The target is a nuclear transport factor 2 family protein: MVPFPCLKEVVVNSIENRLRLAELGPDPEFFAQVLADDAVLDSQQAKAQVVEAHRGDKGAKFTKVEMSDFQFVDHGTVVVVTCSGTYAGPQWSGTLKFMRVWLNKDGKWQIIAGSISK

The starting nanobody, numbered sequentially along its chain: QVQLQESGGGLVQAGGSLRLSCAASGRTDDILGVGWFRQAPGKEREFVATINHVWNTTYYTDSVKGRFTISRDNAKNTVYLQMNSLKPDDTAVYYCAAGTKYRNPLKPQEYYDYWGQGTQVTVSS

All structures and outcomes here are computed, and none has been checked by experiment.

The first mutant makes Asp29Lys and Asp30Asn in the nanobody's CDR1. Neither aspartate has an identifiable partner, since the starting design has no reliable placement on the target. The mutant scores below it. Removing the negative charges yields no clear binding mode either, so the start remains the template, the design on which the next mutant is built.

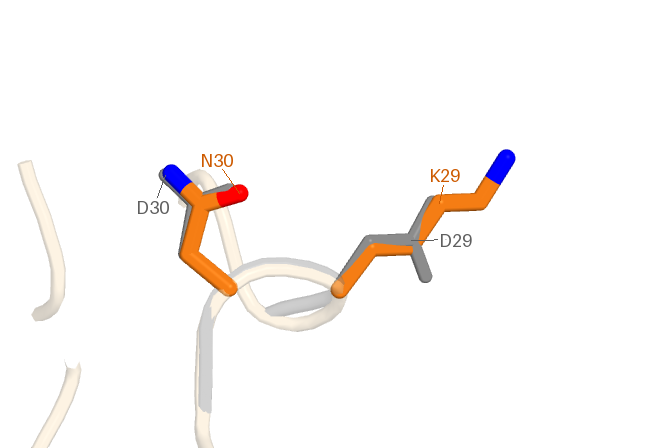
Asp29Lys and Asp30Asn are overlaid with old side chains in gray and new ones in orange; target residues, blue in close-ups, are too distant to appear. These views use one predicted model apiece and draw its polar contacts as dashes; the discussion ignores those that don't recur across predictions.

Next come Asn56Gly in CDR2 and Thr100Val and Tyr102Phe in CDR3, again at positions without defined contacts. Predicted affinity increases, and all three enter the template. The nanobody now docks, with Phe102 against the target's Leu96 and Ile116, Val100 grazing its Lys118, and Gly56 making no stable contact. Those hydrophobic strand residues plausibly prefer a ring without a hydroxyl, though the three mutations share the credit.

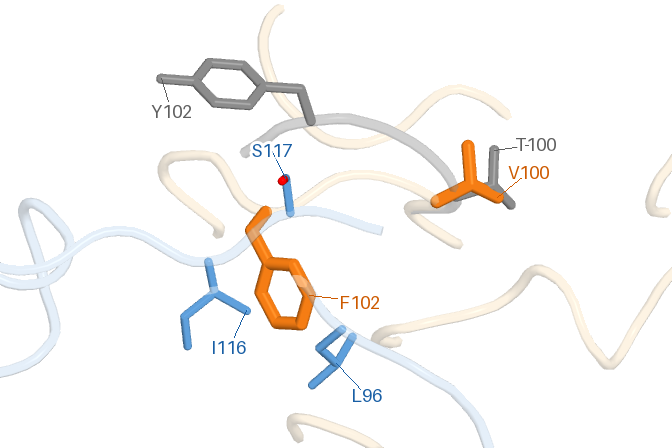
Tyr102Phe and Thr100Val are overlaid beside target Leu96, Ile116 and Ser117.

His53Trp enlarges a CDR2 residue that brushes target Gln91 and Trp92, while Phe102Tyr returns the hydroxyl to the ring on Leu96 and Ile116. This mutant scores far below the template and loses its defined placement. Burying a polar group may be costly, but the bulky tryptophan could also be responsible.

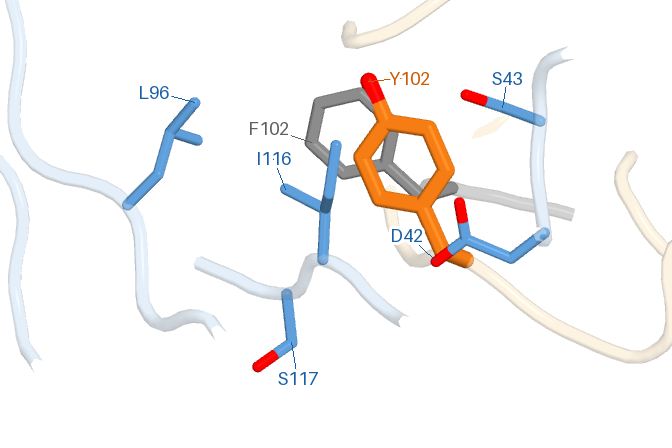
Phe102Tyr is shown with target Asp42, Ser43, Leu96 and Ile116.

His53Glu, Val54Met and Asn104Gln change the same histidine, a CDR2 valine resting on target Trp92, and a CDR3 asparagine skimming target Ser43 and Gln44. Predicted affinity decreases sharply. No convincing complex forms, perhaps because a new charge and a longer side chain fit poorly around Trp92.

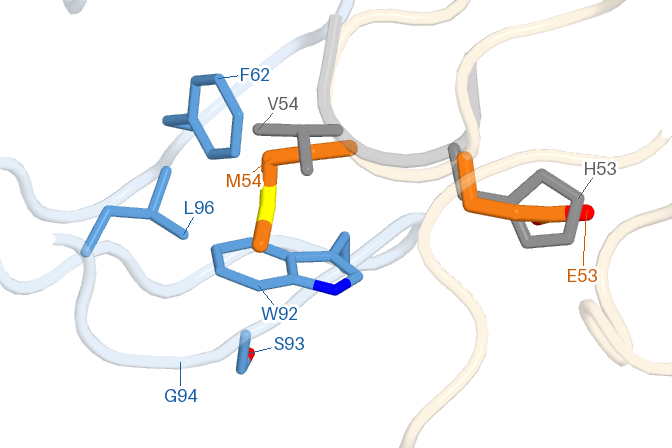
Val54Met and His53Glu are overlaid near target Phe62, Trp92 and Leu96.

Asn52Gln lengthens a CDR2 residue with no consistent partner, and Asn104Leu puts a hydrophobic side chain where asparagine lightly meets target Ser43 and Gln44. The pair underperforms badly in silico. With no dependable docking to inspect, the damage cannot be traced to either mutation.

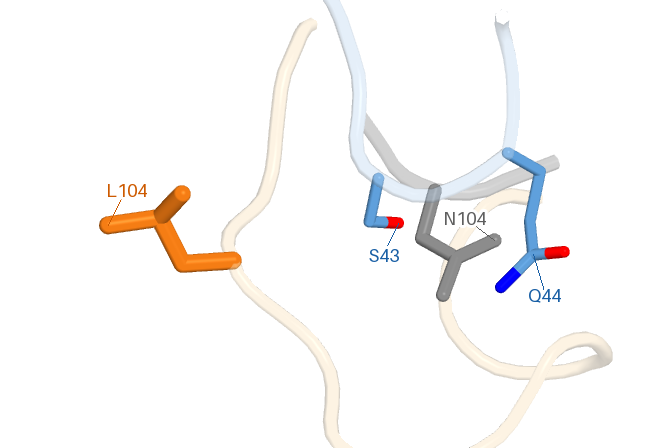
Asn104Leu is overlaid next to target Ser43 and Gln44.

Asp30Leu removes an acid at the edge of target Lys118, while Phe102Arg replaces the ring lying on Leu96 and Ile116. The result scores far below the template, and its placement is uncertain. Charged arginine is probably a poor partner for that greasy patch, and leucine gives up any electrostatic attraction to the lysine.

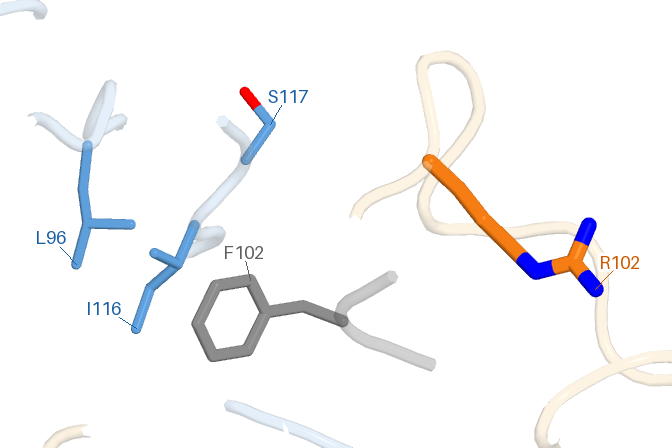
Phe102Arg is overlaid beside target Leu96, Ile116 and Ser117.

In CDR1, Asp29Gly and Asp30Tyr replace two aspartates that both just reach target Lys118. Predicted affinity falls steeply, and the binding mode dissolves. Negative charge near this lysine may matter more than such light contact suggests, or glycine may loosen the loop.

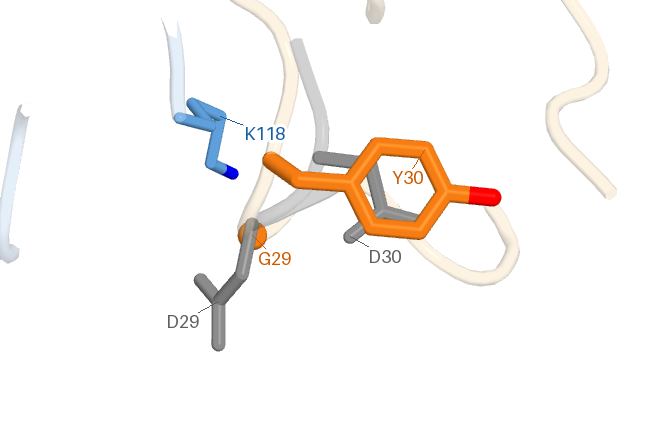
Asp30Tyr and Asp29Gly are overlaid near target Lys118.

Val54Ile adds a carbon to the side chain on target Trp92, and Leu106His changes a CDR3 residue with no lasting target contact. The mutant underperforms in silico and cannot be placed reliably. Both larger replacements for Val54 have now appeared in losing mutants, which suggests limited room, although neither was tested alone.

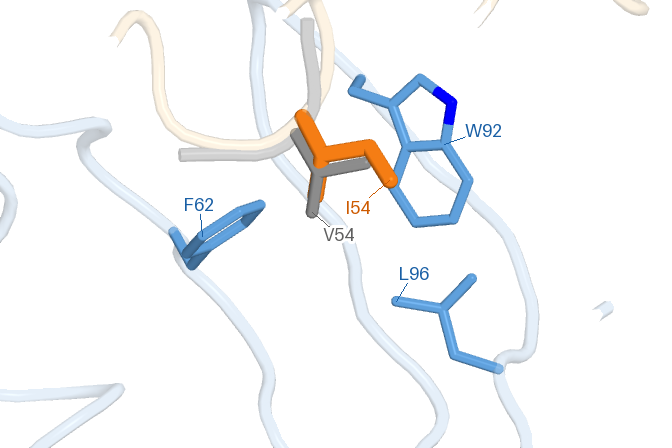
Val54Ile is shown among target Phe62, Trp92 and Leu96.

Tyr59Leu and Asn104Thr alter two glancing contacts: CDR2's Tyr59 with target Gln44 and Gln49, and Asn104 with Ser43 and Gln44. Predicted affinity drops a long way. No clear pose survives, so these polar residues may be helping to orient this template.

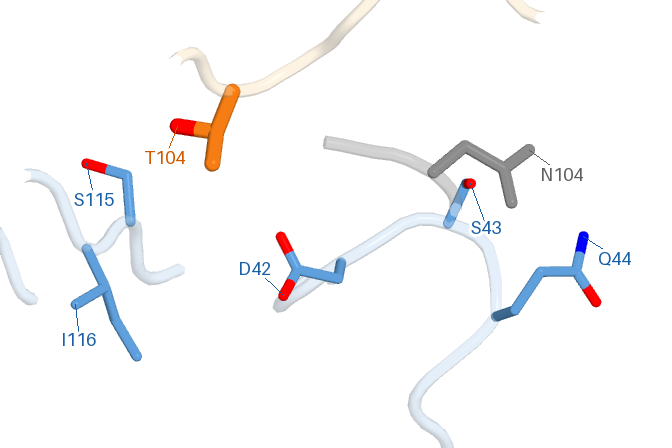
Asn104Thr is overlaid near target Asp42, Ser43 and Gln44.

Within CDR3, Lys101Glu reverses a charge and Pro105Val removes a backbone constraint. Neither old residue holds on to the target. The mutant outperforms the template in silico and takes its place. Glu101 still has no regular partner, but Val105 makes a backbone hydrogen bond to target Ser43. Elsewhere, the nanobody's Trp55 gains contact with target Gln45, while its Tyr59 settles against Gln44 and hydrogen-bonds to the Ala46 backbone. Valine has the backbone NH that proline lacks, which could explain the gain, though the charge reversal may contribute.

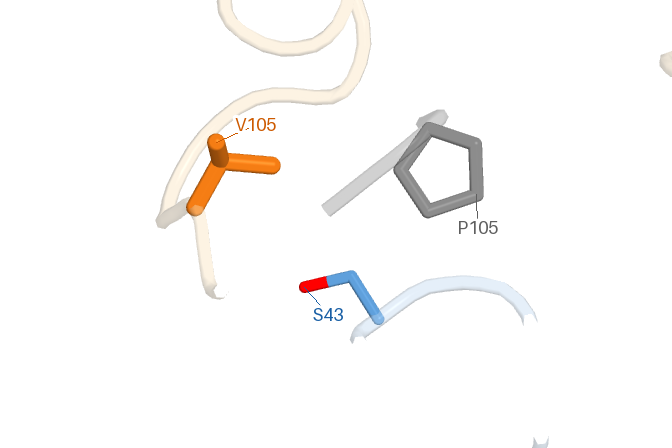
Pro105Val is overlaid beside target Ser43.

Trp55Phe and Tyr111Trp exchange one aromatic for another. In CDR2, Trp55 hydrogen-bonds to target Glu23 and nestles among Gln45, Phe62, Leu96, Phe98 and Ile116. In CDR3, Tyr111 hydrogen-bonds to target Asp42 and lies along Asp42, Ser43 and Gln44. The mutant scores far below the template, with no trustworthy pose. Aromatic character alone seems insufficient: phenylalanine is smaller than tryptophan and lacks its NH, while tryptophan cannot supply tyrosine's hydroxyl.

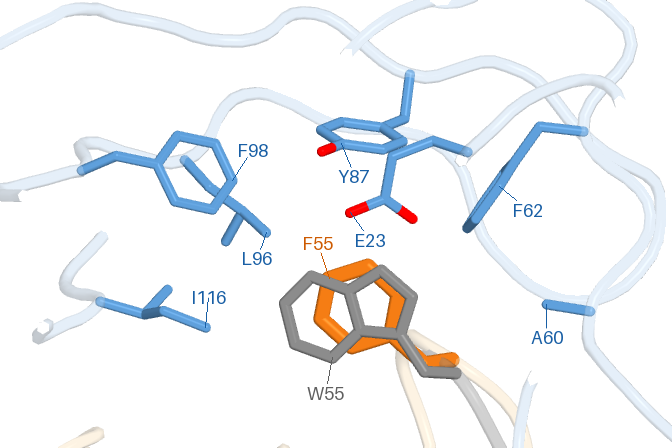
Trp55Phe is shown with target Glu23, Phe62, Leu96, Phe98 and Ile116.

Gly56Phe and Glu101Pro both fall at positions without persistent target contacts. Predicted affinity decreases greatly, and the nanobody no longer finds a definite position. Lost side-chain contacts cannot explain this. Loop shape might, since glycine allows backbone angles that phenylalanine disfavors, and proline is more restrictive still.

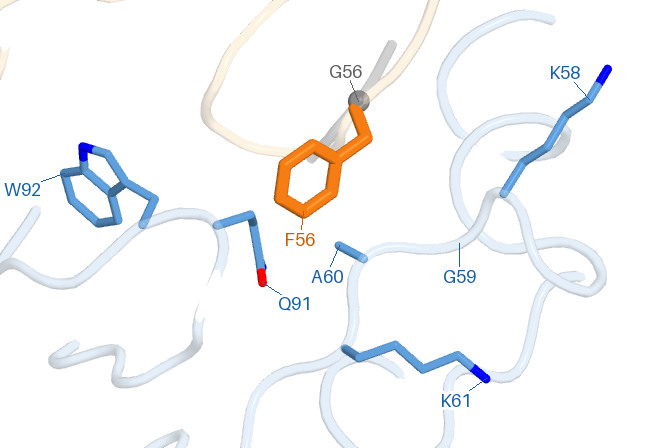
Gly56Phe is overlaid near target Lys58, Gly59, Ala60 and Trp92.

Arg103Lys, Val105Ile and Tyr112Trp are all CDR3 mutations. The Arg103 backbone hydrogen-bonds to target Asp42 and Ser43, the Val105 backbone bonds to Ser43, and Tyr112 grazes Gln44. This combination underperforms heavily in silico, although it still docks. Lys103 keeps only a backbone-to-backbone bond with Ser43, Ile105 trades its bond for contact with target Val40, and Trp112 drifts out of contact. The nanobody's Asp30 gains a salt bridge to Lys118, but its Tyr59 and Val100 lose hydrogen bonds. The thinner hydrogen-bond network is a likely cause.

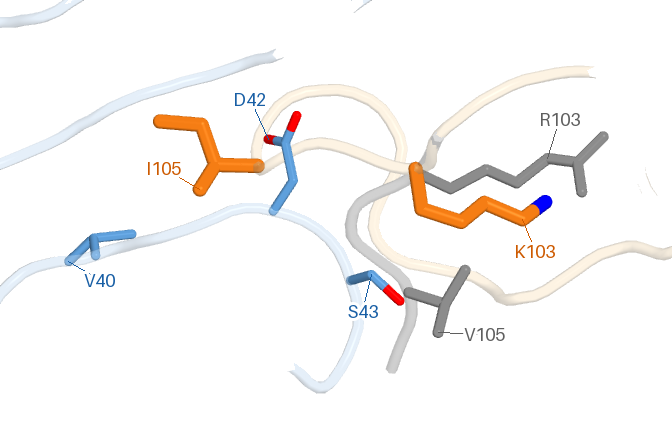
Arg103Lys and Val105Ile are shown with target Val40, Asp42 and Ser43.

In CDR2, Asn52Thr changes a residue in faint contact with target Gln45, and Thr57Asn changes one that hydrogen-bonds to Gln45 and leans on Gln49. The mutant scores far below the template and has no settled pose. Both positions stay polar, so side-chain shape may be what matters.

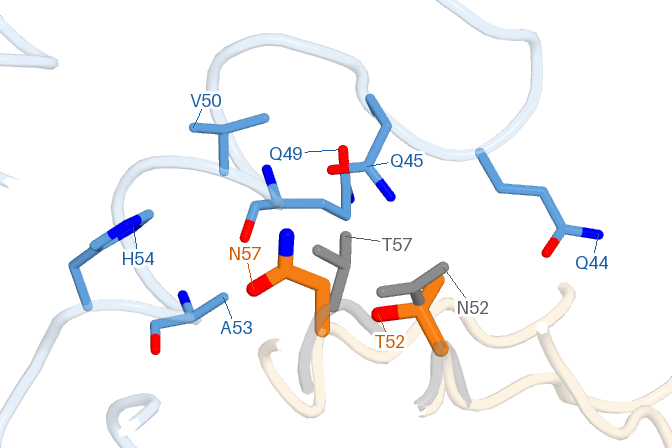
Thr57Asn and Asn52Thr are overlaid near target Gln45, Gln49 and Ala53.

His53Tyr revisits the residue brushing target Gln91 and Trp92, and Gly99Ala adds a methyl at a CDR3 position with no stable target contact. Predicted affinity increases, and both mutations are kept. Tyr53 touches the same residues just as lightly, Ala99 gains no partner, and the nanobody's Tyr59 loses its bond to the target's Ala46 backbone. The contacts do not explain the improvement, though alanine might steady the loop.

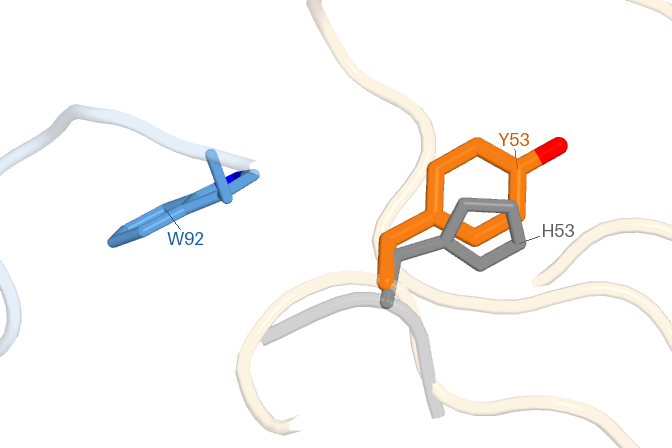
His53Tyr is shown beside target Trp92.

Asn104Leu returns, this time with Pro108Arg in CDR3. Asn104 now sits against target Asp42 and hydrogen-bonds to Ser43, while Pro108 has no regular partner. The mutant scores above the template and replaces it.

The pose shifts. Leu104 tucks among target Leu41, Asp42, Gln44, Ala46 and Gln49, with its backbone bonded to Asp42, while Arg108 makes no lasting contact. The nanobody's Asp30 gains a salt bridge to Lys118, and its Trp55 leaves Glu23, Gln45 and Phe62 for the helical Val50 and His54. Leucine appears to suit the nonpolar parts of its new neighbors. Since it also featured in a large loss alongside Asn52Gln, any benefit probably depends on the surrounding sequence.

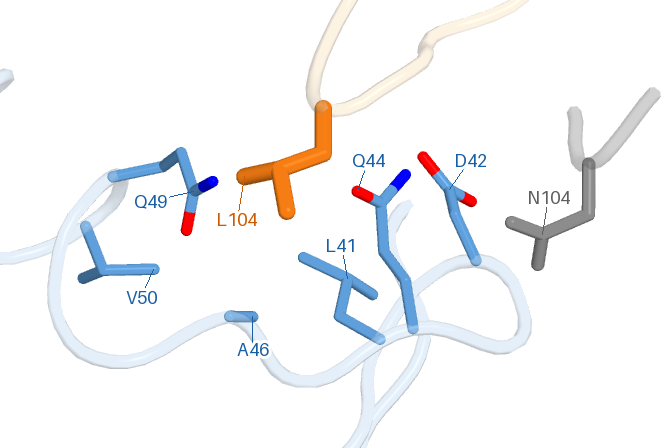
Asn104Leu is overlaid among target Leu41, Asp42, Gln44, Ala46 and Gln49.

Tyr53Phe removes the hydroxyl from a ring skimming target Trp92, and Val105Pro restores proline where valine lightly touches target Asp42 and Gln49. Predicted affinity decreases markedly. Local contacts stay slight, Phe53 with Gln91 and Trp92 and Pro105 with Gln44. However, the Asp30 salt bridge disappears, as do the backbone bonds from Trp55 to target Ala60 and from Leu104 to target Asp42. Proline may distort the loop beside Leu104, though the missing hydroxyl could also matter.

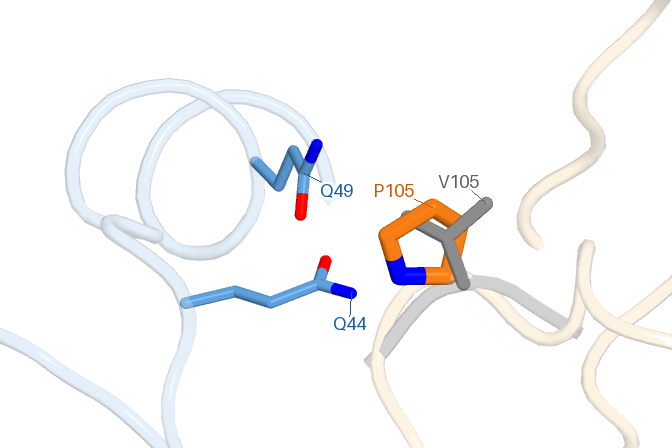
Val105Pro is shown near target Gln44 and Gln49.

Arg103Glu reverses a charge that just reaches target Asp42, and Leu104Asn puts asparagine back among Leu41, Asp42, Gln44, Ala46 and Gln49. The mutant underperforms by a wide margin in silico, leaving no credible pose. Repulsion from Asp42 and the loss of leucine's packing are both plausible causes.

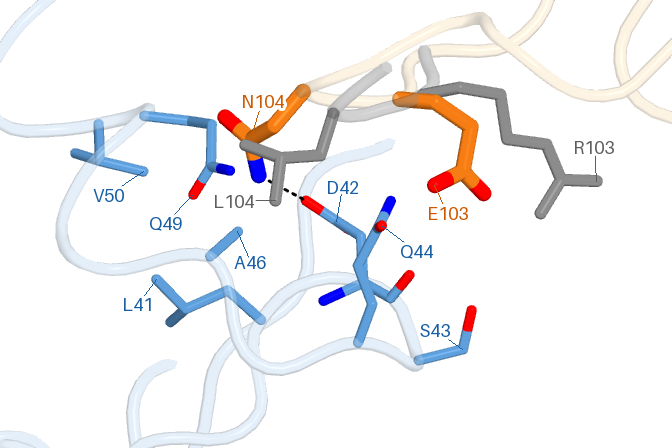
Leu104Asn and Arg103Glu are shown with target Leu41, Asp42, Gln44, Ala46 and Gln49.

The best design overall carries His53Tyr, Asn56Gly, Gly99Ala, Thr100Val, Lys101Glu, Tyr102Phe, Asn104Leu, Pro105Val and Pro108Arg. It scores far above the start, though its interface is predicted with only moderate confidence.

Its sequence is: QVQLQESGGGLVQAGGSLRLSCAASGRTDDILGVGWFRQAPGKEREFVATINYVWGTTYYTDSVKGRFTISRDNAKNTVYLQMNSLKPDDTAVYYCAAAVEFRLVLKRQEYYDYWGQGTQVTVSS

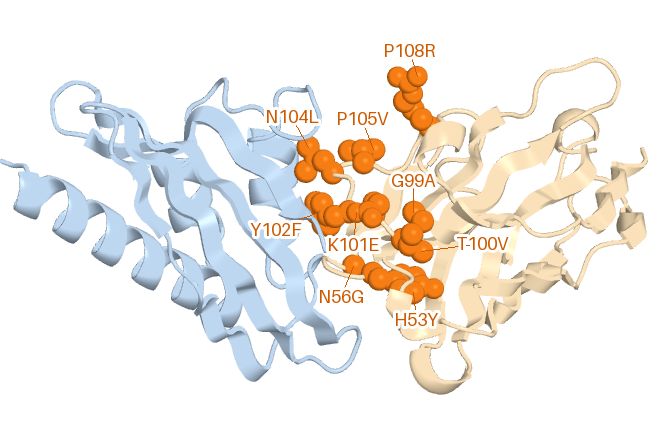
The whole complex is shown with the target in pale blue, the nanobody in pale orange, and side chains that differ from the start as orange spheres.

Against this target, the predictions favor hydrophobic side chains at a few anchoring positions. In CDR3, Phe102 covers the target's Ile116, and Leu104 fits between its Leu41 and Gln49. In CDR2, compact Val54 meets target Trp92 and Leu96, large Trp55 lies on the helix at Val50, Ala53 and His54, and small Thr57 also rests on Ala53. CDR1's Leu32 adds packing against target Trp92 and Lys118.

Around these anchors, they favor an acid at nanobody position 30 to pair with target Lys118, backbone hydrogen bonds from Trp55 and Leu104 to target Ala60 and Asp42, and a bond from framework Arg72 to the target's Gln91 backbone.

The predictions disfavor polar or charged replacements for Phe102, a larger residue at 54, a smaller ring at 55, loss of the acid at 30, and an acid at 103 near target Asp42. They also argue against bulk at 56 and proline at 101 or 105, where loop shape seems to count. Because every mutant combined mutations, these preferences are inferred from groups and may change when the pose does.